The target is a MerR family transcriptional regulator from Methylocystaceae.

Target sequence: MTIDRAEMCRRVSVPSLSLQGWIEAGWIHASGGDGVTAFSEMDVARALLIRDLTGPMGVNADGVAVILDLVDQIHGLRQALRGLTLAVAAQDLPVRQRIWAGGARFAGGRGGAARMPAPGRRAHPAE

Starting minibinder sequence: DDDDDDDEAFRRFKSKHGEATAAALDAIFEFFFGGGDLDDEESRREFRRKRRRFFRHLLLYYDTQ

Computed backbone of the complex, before any changes:
């Protein structure tokens, strides 16, 4: 399902000029071809956050840019970590043990940079 | 008479997206909004209200990604 610009402005309750400014700032990416703007529900949720940051929360444009970048980076890192964790959990025990041993070697092998404890050893080897 | 649970959105976010993710986002919130004057009750109420709004938006935003 795609949402056009008019619907976006209605859903978020903002003037078209505000939404255009956010697109020009790179805070919201408008997609679509041939002069048809397409937004998703994710874009609506992002716009609602931007509206509150700029309005009642009183964040200036530089602050909004930083917050959005950090929020997106945290989400991306979380998604990558969850994906890796699920892939490891799907492996047989010997493979999981080799992965954890290898990870500890890399983290510990850098001379005092062993600050990455193995995530979740929930499934201790039940041998 | 409301449940007066200003941290519900944060706890829901933490439960759904993990403690580390929630803590990182809370640190961002504290950086931008926690340096204010929290000496009176109105300022503290406004701080909690902003935090609840912030995490409600993050719940929605992360859930739609």
């Amino acid at each position: 399902m795609t949402i056009d610009r008019a619907e976006m402005c209605r859903r978020v309750s903002v003037p078209s000029l505000s939404l255009q400014g956010w697109i020009e700032a790179g805070w919201i990416h408008a997609s679509g071809g041939d002069g048809v703007t397409a937004f998703s529900e994710m874009d609506v949720a992002r716009a609602l956050l931007i509206r509150d940051l700029t309005g009642p929360m009183g964040v200036n444009a530089d602050g909004v840019a930083v917050i959005l970048d950090l929020v997106d980076q945290i989400h991306g890192l979380r998604q990558a970590l969850r994906g890796l964790t699920l892939a490891v959990a799907a492996q047989d025990l010997p493979v999981r043990q080799r992965i954890w041993a290898g990870g500890a070697r890399f983290a510990g092998g850098r001379g005092g940079a062993a600050r990455m404890p193995a995530p979740g050893r929930r499934a201790h080897p039940a041998e | 008479d409301d449940d007066d649970d200003d941290d519900e959105a944060f706890r829901r976010f933490k439960s759904k997206h993990g403690e580390a993710t929630a803590a990182a986002l809370d640190a961002i919130f504290e950086f931008f909004f926690g340096g204010g004057d929290l000496d009176d009750e109105e300022s503290r109420r406004e701080f909690r209200r902003k935090r609840r709004r912030f995490f409600r938006h993050l719940l929605l935003y992360y859930d739609t990604q």

All structures and outcomes here are computed predictions, untested by experiment.

Problem: In the starting binder, the first parent sequence, Y62 rests against target V71 and H75 and hydrogen-bonds to their backbone, while Q65 touches target M42 and H75. How is the Y62L+Q65F candidate predicted to bind by comparison?

Solution: It is predicted to bind far more weakly, with no reliable bound structure. Leucine cannot make the tyrosine's hydrogen bonds, though either mutation could be responsible.

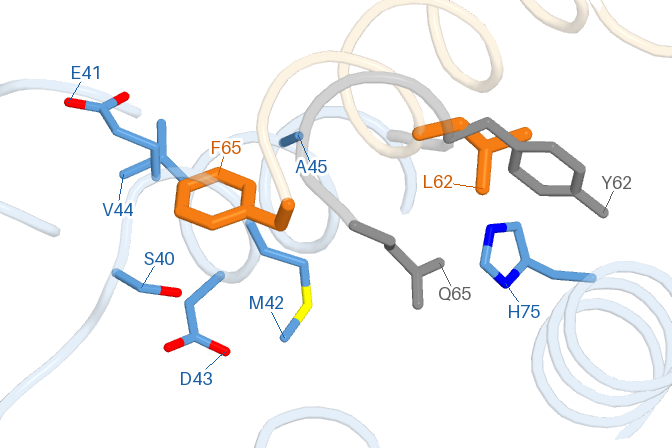
Y62L+Q65F near target M42 and H75, with old side chains gray, new ones orange and target residues blue. Throughout, dashed lines are the polar contacts of just the one model drawn; the description keeps to bonds found in a majority of the models.

Problem: Binder F32 lies against target G63, V66 and I67, and binder F54 against target M57. What happens to binding with F32Y+F54L?

Solution: Predicted binding gets much weaker, and the binder cannot be placed with confidence. A hydroxyl in a nonpolar patch, a smaller side chain at 54, or both may be at fault.

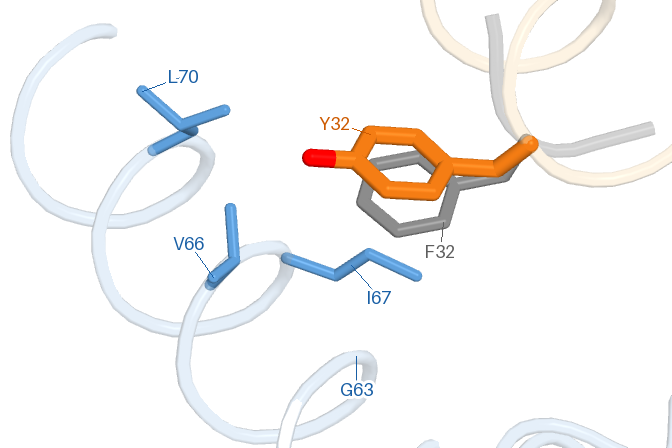
F32Y beside target G63, V66, I67 and L70.

Problem: How would Y62W, replacing the tyrosine that hydrogen-bonds to the backbone of target V71 and H75, change the interaction?

Solution: It is expected to weaken it greatly, leaving no dependable pose. Tryptophan is aromatic but bulkier and lacks the hydroxyl, so a ring alone seems insufficient.

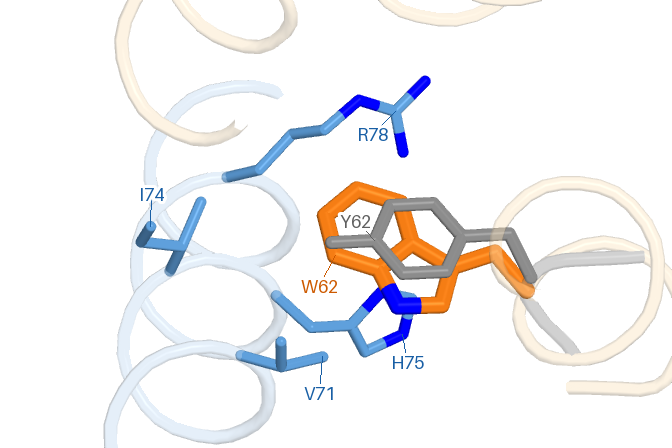
Y62W beside target V71, I74, H75 and R78.

Problem: Binder L58 touches target V71. Binder Y61 contacts target M42, A45, R46 and V71, and hydrogen-bonds to R46 and D72. Judge L58Y+Y61E: does binding drop?

Solution: Yes, predicted binding drops sharply, and no convincing complex emerges. Glutamate removes the ring and may repel target D72, while tyrosine could crowd position 58.

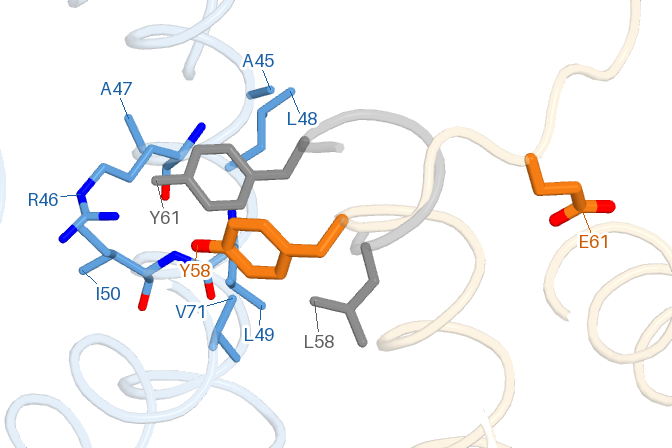
L58Y+Y61E near target A45, R46, L49 and V71.

Problem: H57, in the binder's third helix, touches target L48 and L49 and hydrogen-bonds to D52. Does H57R represent an improvement?

Solution: Yes, a large predicted improvement, and this candidate becomes the parent sequence. R57 keeps those neighbors and forms a salt bridge with target D52, while binder F54 gains contact with target L53. The charge pairing probably outweighs repulsion from nearby target R51.

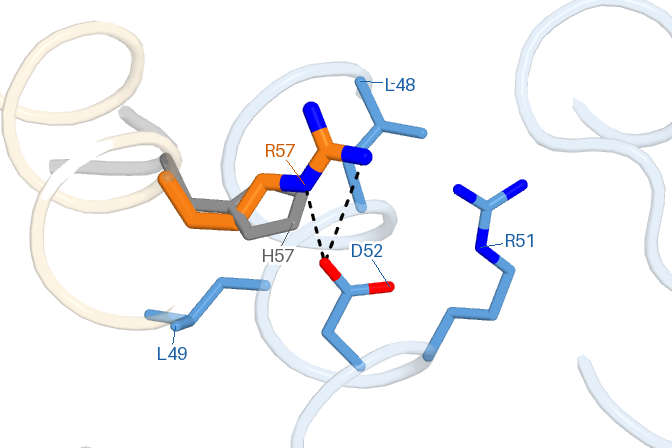
H57R beside target L48, L49, R51 and D52.

Problem: Binder G36, in a loop, and F47, in the third helix, make no consistent target contact. How does G36V+F47Y change affinity?

Solution: It is predicted to raise it, and both mutations join H57R in the parent sequence. Neither new residue engages the target steadily, the binder shifts, and its F29 loses its packing against target M57. These contacts do not explain the gain.

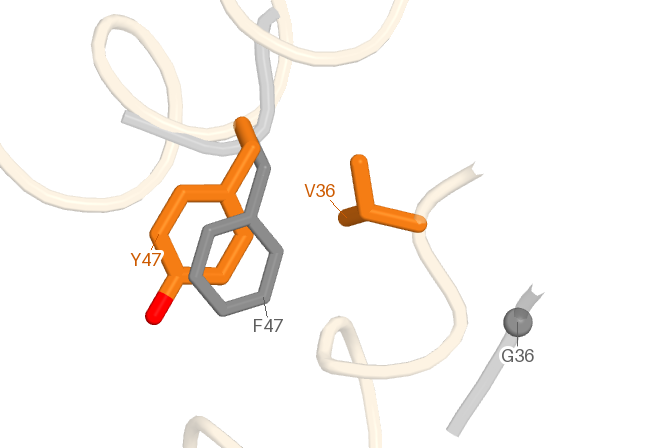
G36V+F47Y, with no target residue close enough to draw.

Problem: Binder F32 now contacts target V66 and I67, and binder Y61 still hydrogen-bonds to target R46 and D72. Describe how F32L+Y61F binds compared with the parent sequence.

Solution: Modelled binding is far weaker. In a shifted pose, L32 reaches only target I67, and F61 touches target R46, L49 and V71 without hydrogen bonds. Reduced packing and the missing hydroxyl may both contribute.

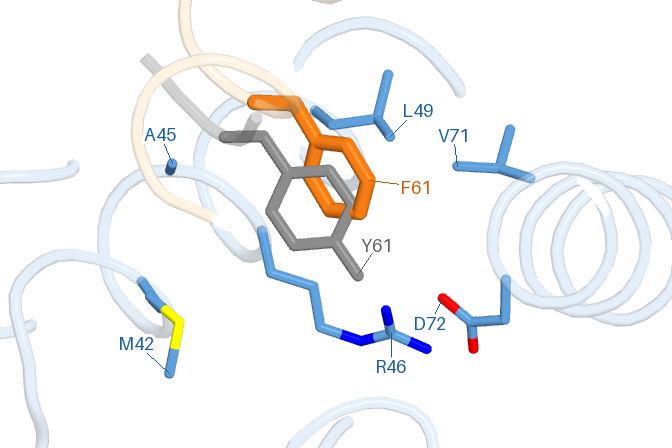
Y61F among target M42, R46, L49, V71 and D72.

Problem: Binder Y62 retains its backbone hydrogen bonds to target V71 and H75. What happens to binding if Y62W is made in the present parent sequence?

Solution: Predicted binding gets weaker. W62 sits against target V71, I74 and H75 without those bonds, and binder A24, L25 and I28 lose contacts with target V71 or I74. The larger ring may push the binder's second helix aside.

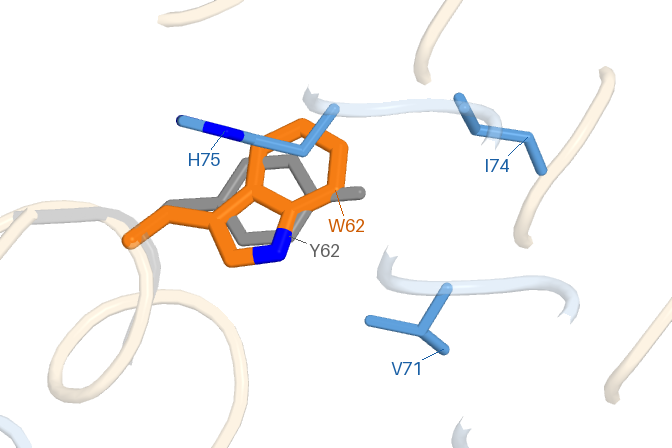
Y62W beside target V71, I74 and H75.

Problem: F29, in the binder's second helix, only grazes target M57. How would F29R change the interaction?

Solution: The prediction is that it would weaken it. R29 finds no lasting partner on the target, and among other rearrangements binder A24 and I28 lose target I74. The phenylalanine may help position its own helix.

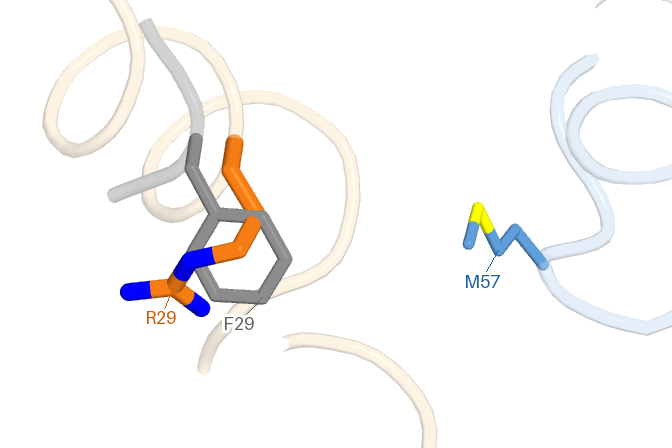
F29R near target M57.

Problem: Binder F31 has no stable target contact, while binder R57 forms a salt bridge with target D52. Judge F31V+R57H: does binding drop?

Solution: Yes, computed binding drops steeply. V31 stays out of contact, and H57 offers target D52 a hydrogen bond in place of the salt bridge. Given the effect of H57R alone, its reversal is the likely cause.

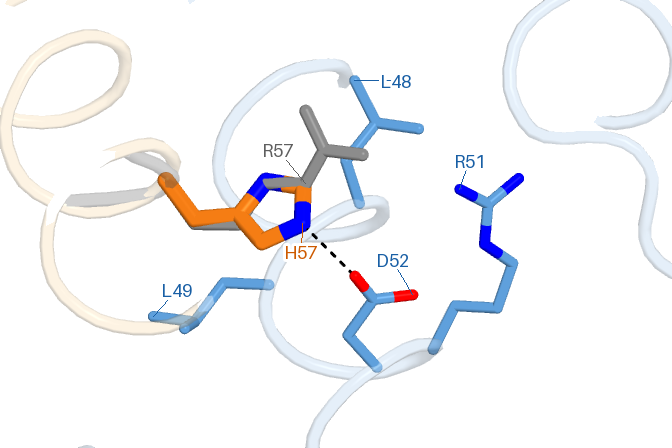
R57H beside target L48, L49, R51 and D52.

Problem: Binder T21, in the second helix, touches target R78, and binder Y61 hydrogen-bonds to target R46 and D72. Is T21V+Y61W an improvement?

Solution: No, it is a predicted regression. The pose moves, V21 adds target I74, and W61 adds target L49 but makes neither hydrogen bond. Broader packing may not repay that loss, although the two mutations' effects are not separated.

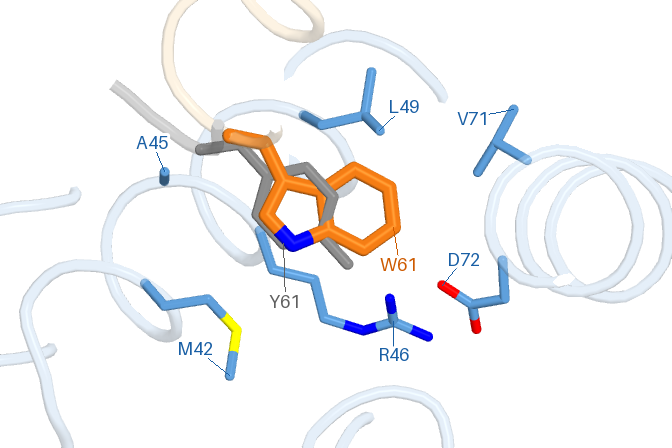
Y61W among target M42, R46, L49, V71 and D72.

Problem: F31, in the binder's second helix, does not steadily touch the target. How does F31Y change affinity?

Solution: Predicted affinity is about the same, and the parent sequence stays. Y31 also lacks a regular partner, so its hydroxyl presumably matters little.

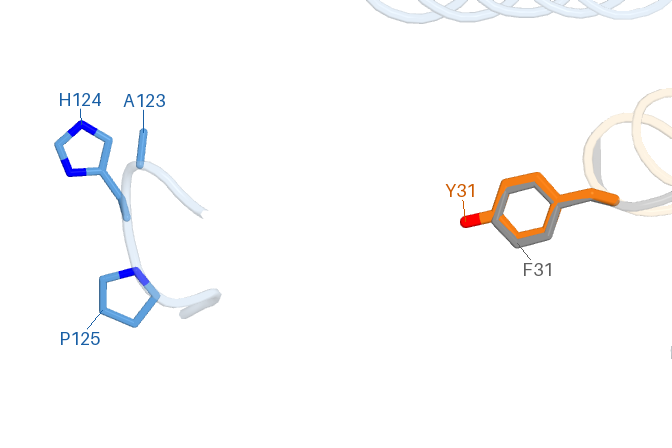
F31Y with target A123, H124 and P125.

Problem: At the end of the binder's third helix, D63 makes no consistent contact and T64 touches target E41 and M42. Describe how D63E+T64N binds compared with the parent sequence.

Solution: It is predicted to bind about as well and is not carried forward. E63 remains unengaged and N64 touches the same target residues, suggesting that this end tolerates similar polar side chains.

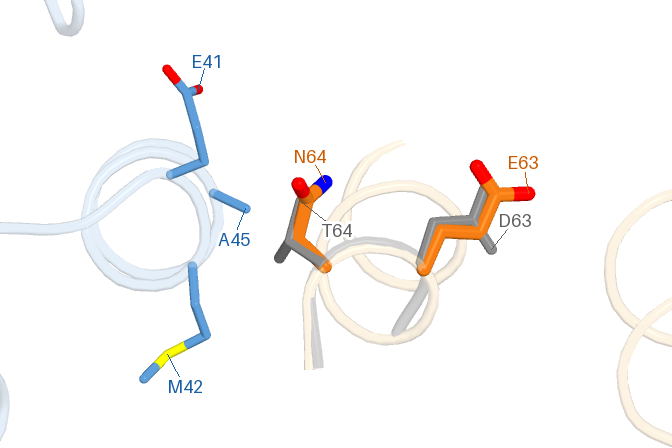
D63E+T64N near target E41, M42 and A45.

Problem: Binder F33, in the second helix, rests on target M57 and V59. What happens to binding with F33R?

Solution: Modelled binding gets much weaker. R33 merely brushes target M57, and contacts elsewhere rearrange. A charged side chain probably suits this hydrophobic patch poorly.

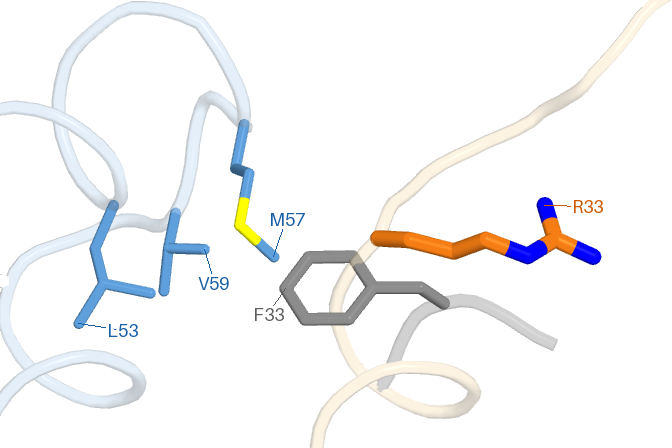
F33R near target L53, M57 and V59.

Problem: Binder F32 touches target V66 and I67, and binder L58 touches target V71. How would F32W+L58I change the interaction?

Solution: It is expected to change little, so the parent sequence is kept. W32 additionally reaches target V59 and G63, while I58 switches to target L49. Binder L25, I28 and R53 lose contacts, so gains and losses may cancel.

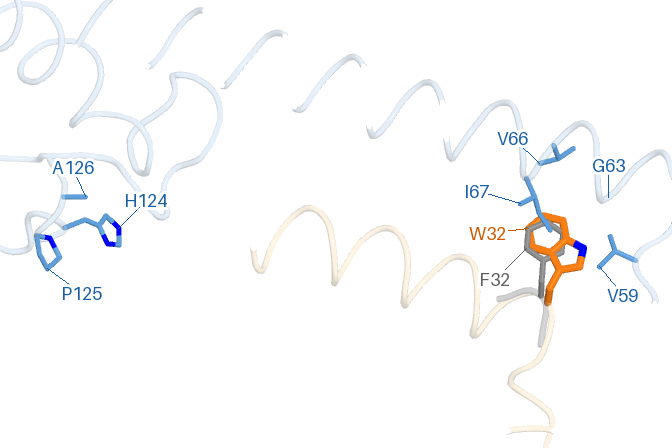
F32W beside target V59, G63, V66 and I67.

Problem: Binder Y61 contacts target M42, A45 and V71 and hydrogen-bonds to R46 and D72. Judge Y61F alone: does binding drop?

Solution: Yes, it is predicted to drop. The binder shifts, and F61 keeps only its packing against target R46 and V71. Only the hydroxyl is removed, so its hydrogen bonds probably anchor the ring. The steeper fall with F32L+Y61F suggests that F32L adds harm there.

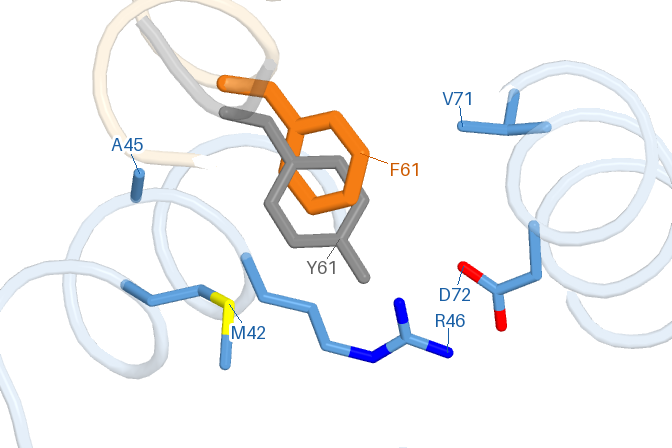
Y61F among target M42, A45, R46, V71 and D72.

Problem: Binder F54, in the third helix, lies against target L53 and M57. Does F54Q represent an improvement?

Solution: No, it is a large predicted regression, with no trustworthy bound arrangement. Polar glutamine is probably a poor substitute for a ring against these nonpolar residues.

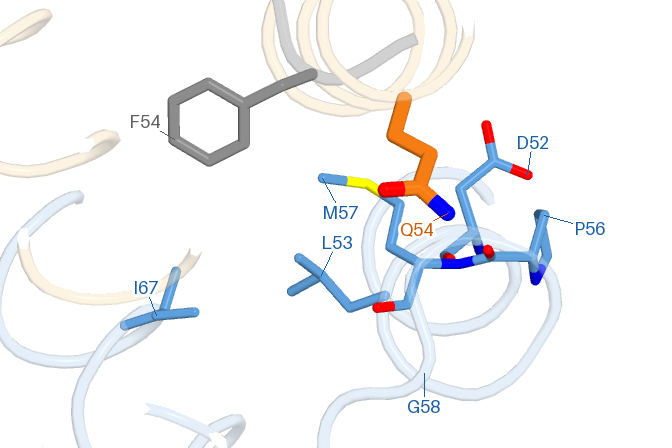
F54Q near target L53, P56, M57 and I67.

The best design overall carries G36V+F47Y+H57R. Its interface is confidently modelled, and it is predicted to bind far better than the start.

Final sequence: DDDDDDDEAFRRFKSKHGEATAAALDAIFEFFFGGVDLDDEESRREYRRKRRRFFRRLLLYYDTQ

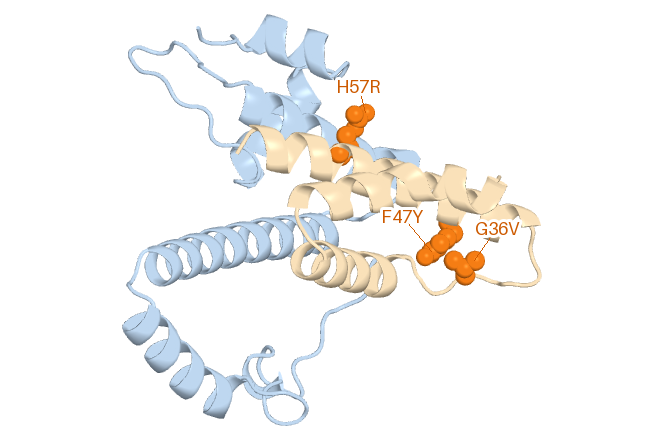
The final complex, with the target pale blue, the binder pale orange and the G36V, F47Y and H57R side chains as orange spheres.

The predictions favor a binder that covers this target's hydrophobic helical surface and adds well-placed polar anchors. Those anchors are arginine at binder position 57, paired with target D52, and tyrosines at 61 and 62, which hydrogen-bond to target R46 and D72 and the backbone of V71 and H75. For packing, they favor phenylalanines at binder positions 33 and 54 around target M57, a large aromatic residue at 32 against target V66 and I67, and retaining the nonpolar contacts of binder A24, L25 and I28 around target I74. Binder V36 and Y47 help as a pair for unclear reasons, while positions 31, 63 and 64 accept conservative mutations. The predictions argue against removing either anchoring hydroxyl, returning to histidine at 57, or putting charged or polar side chains in place of binder F29, F33 or F54.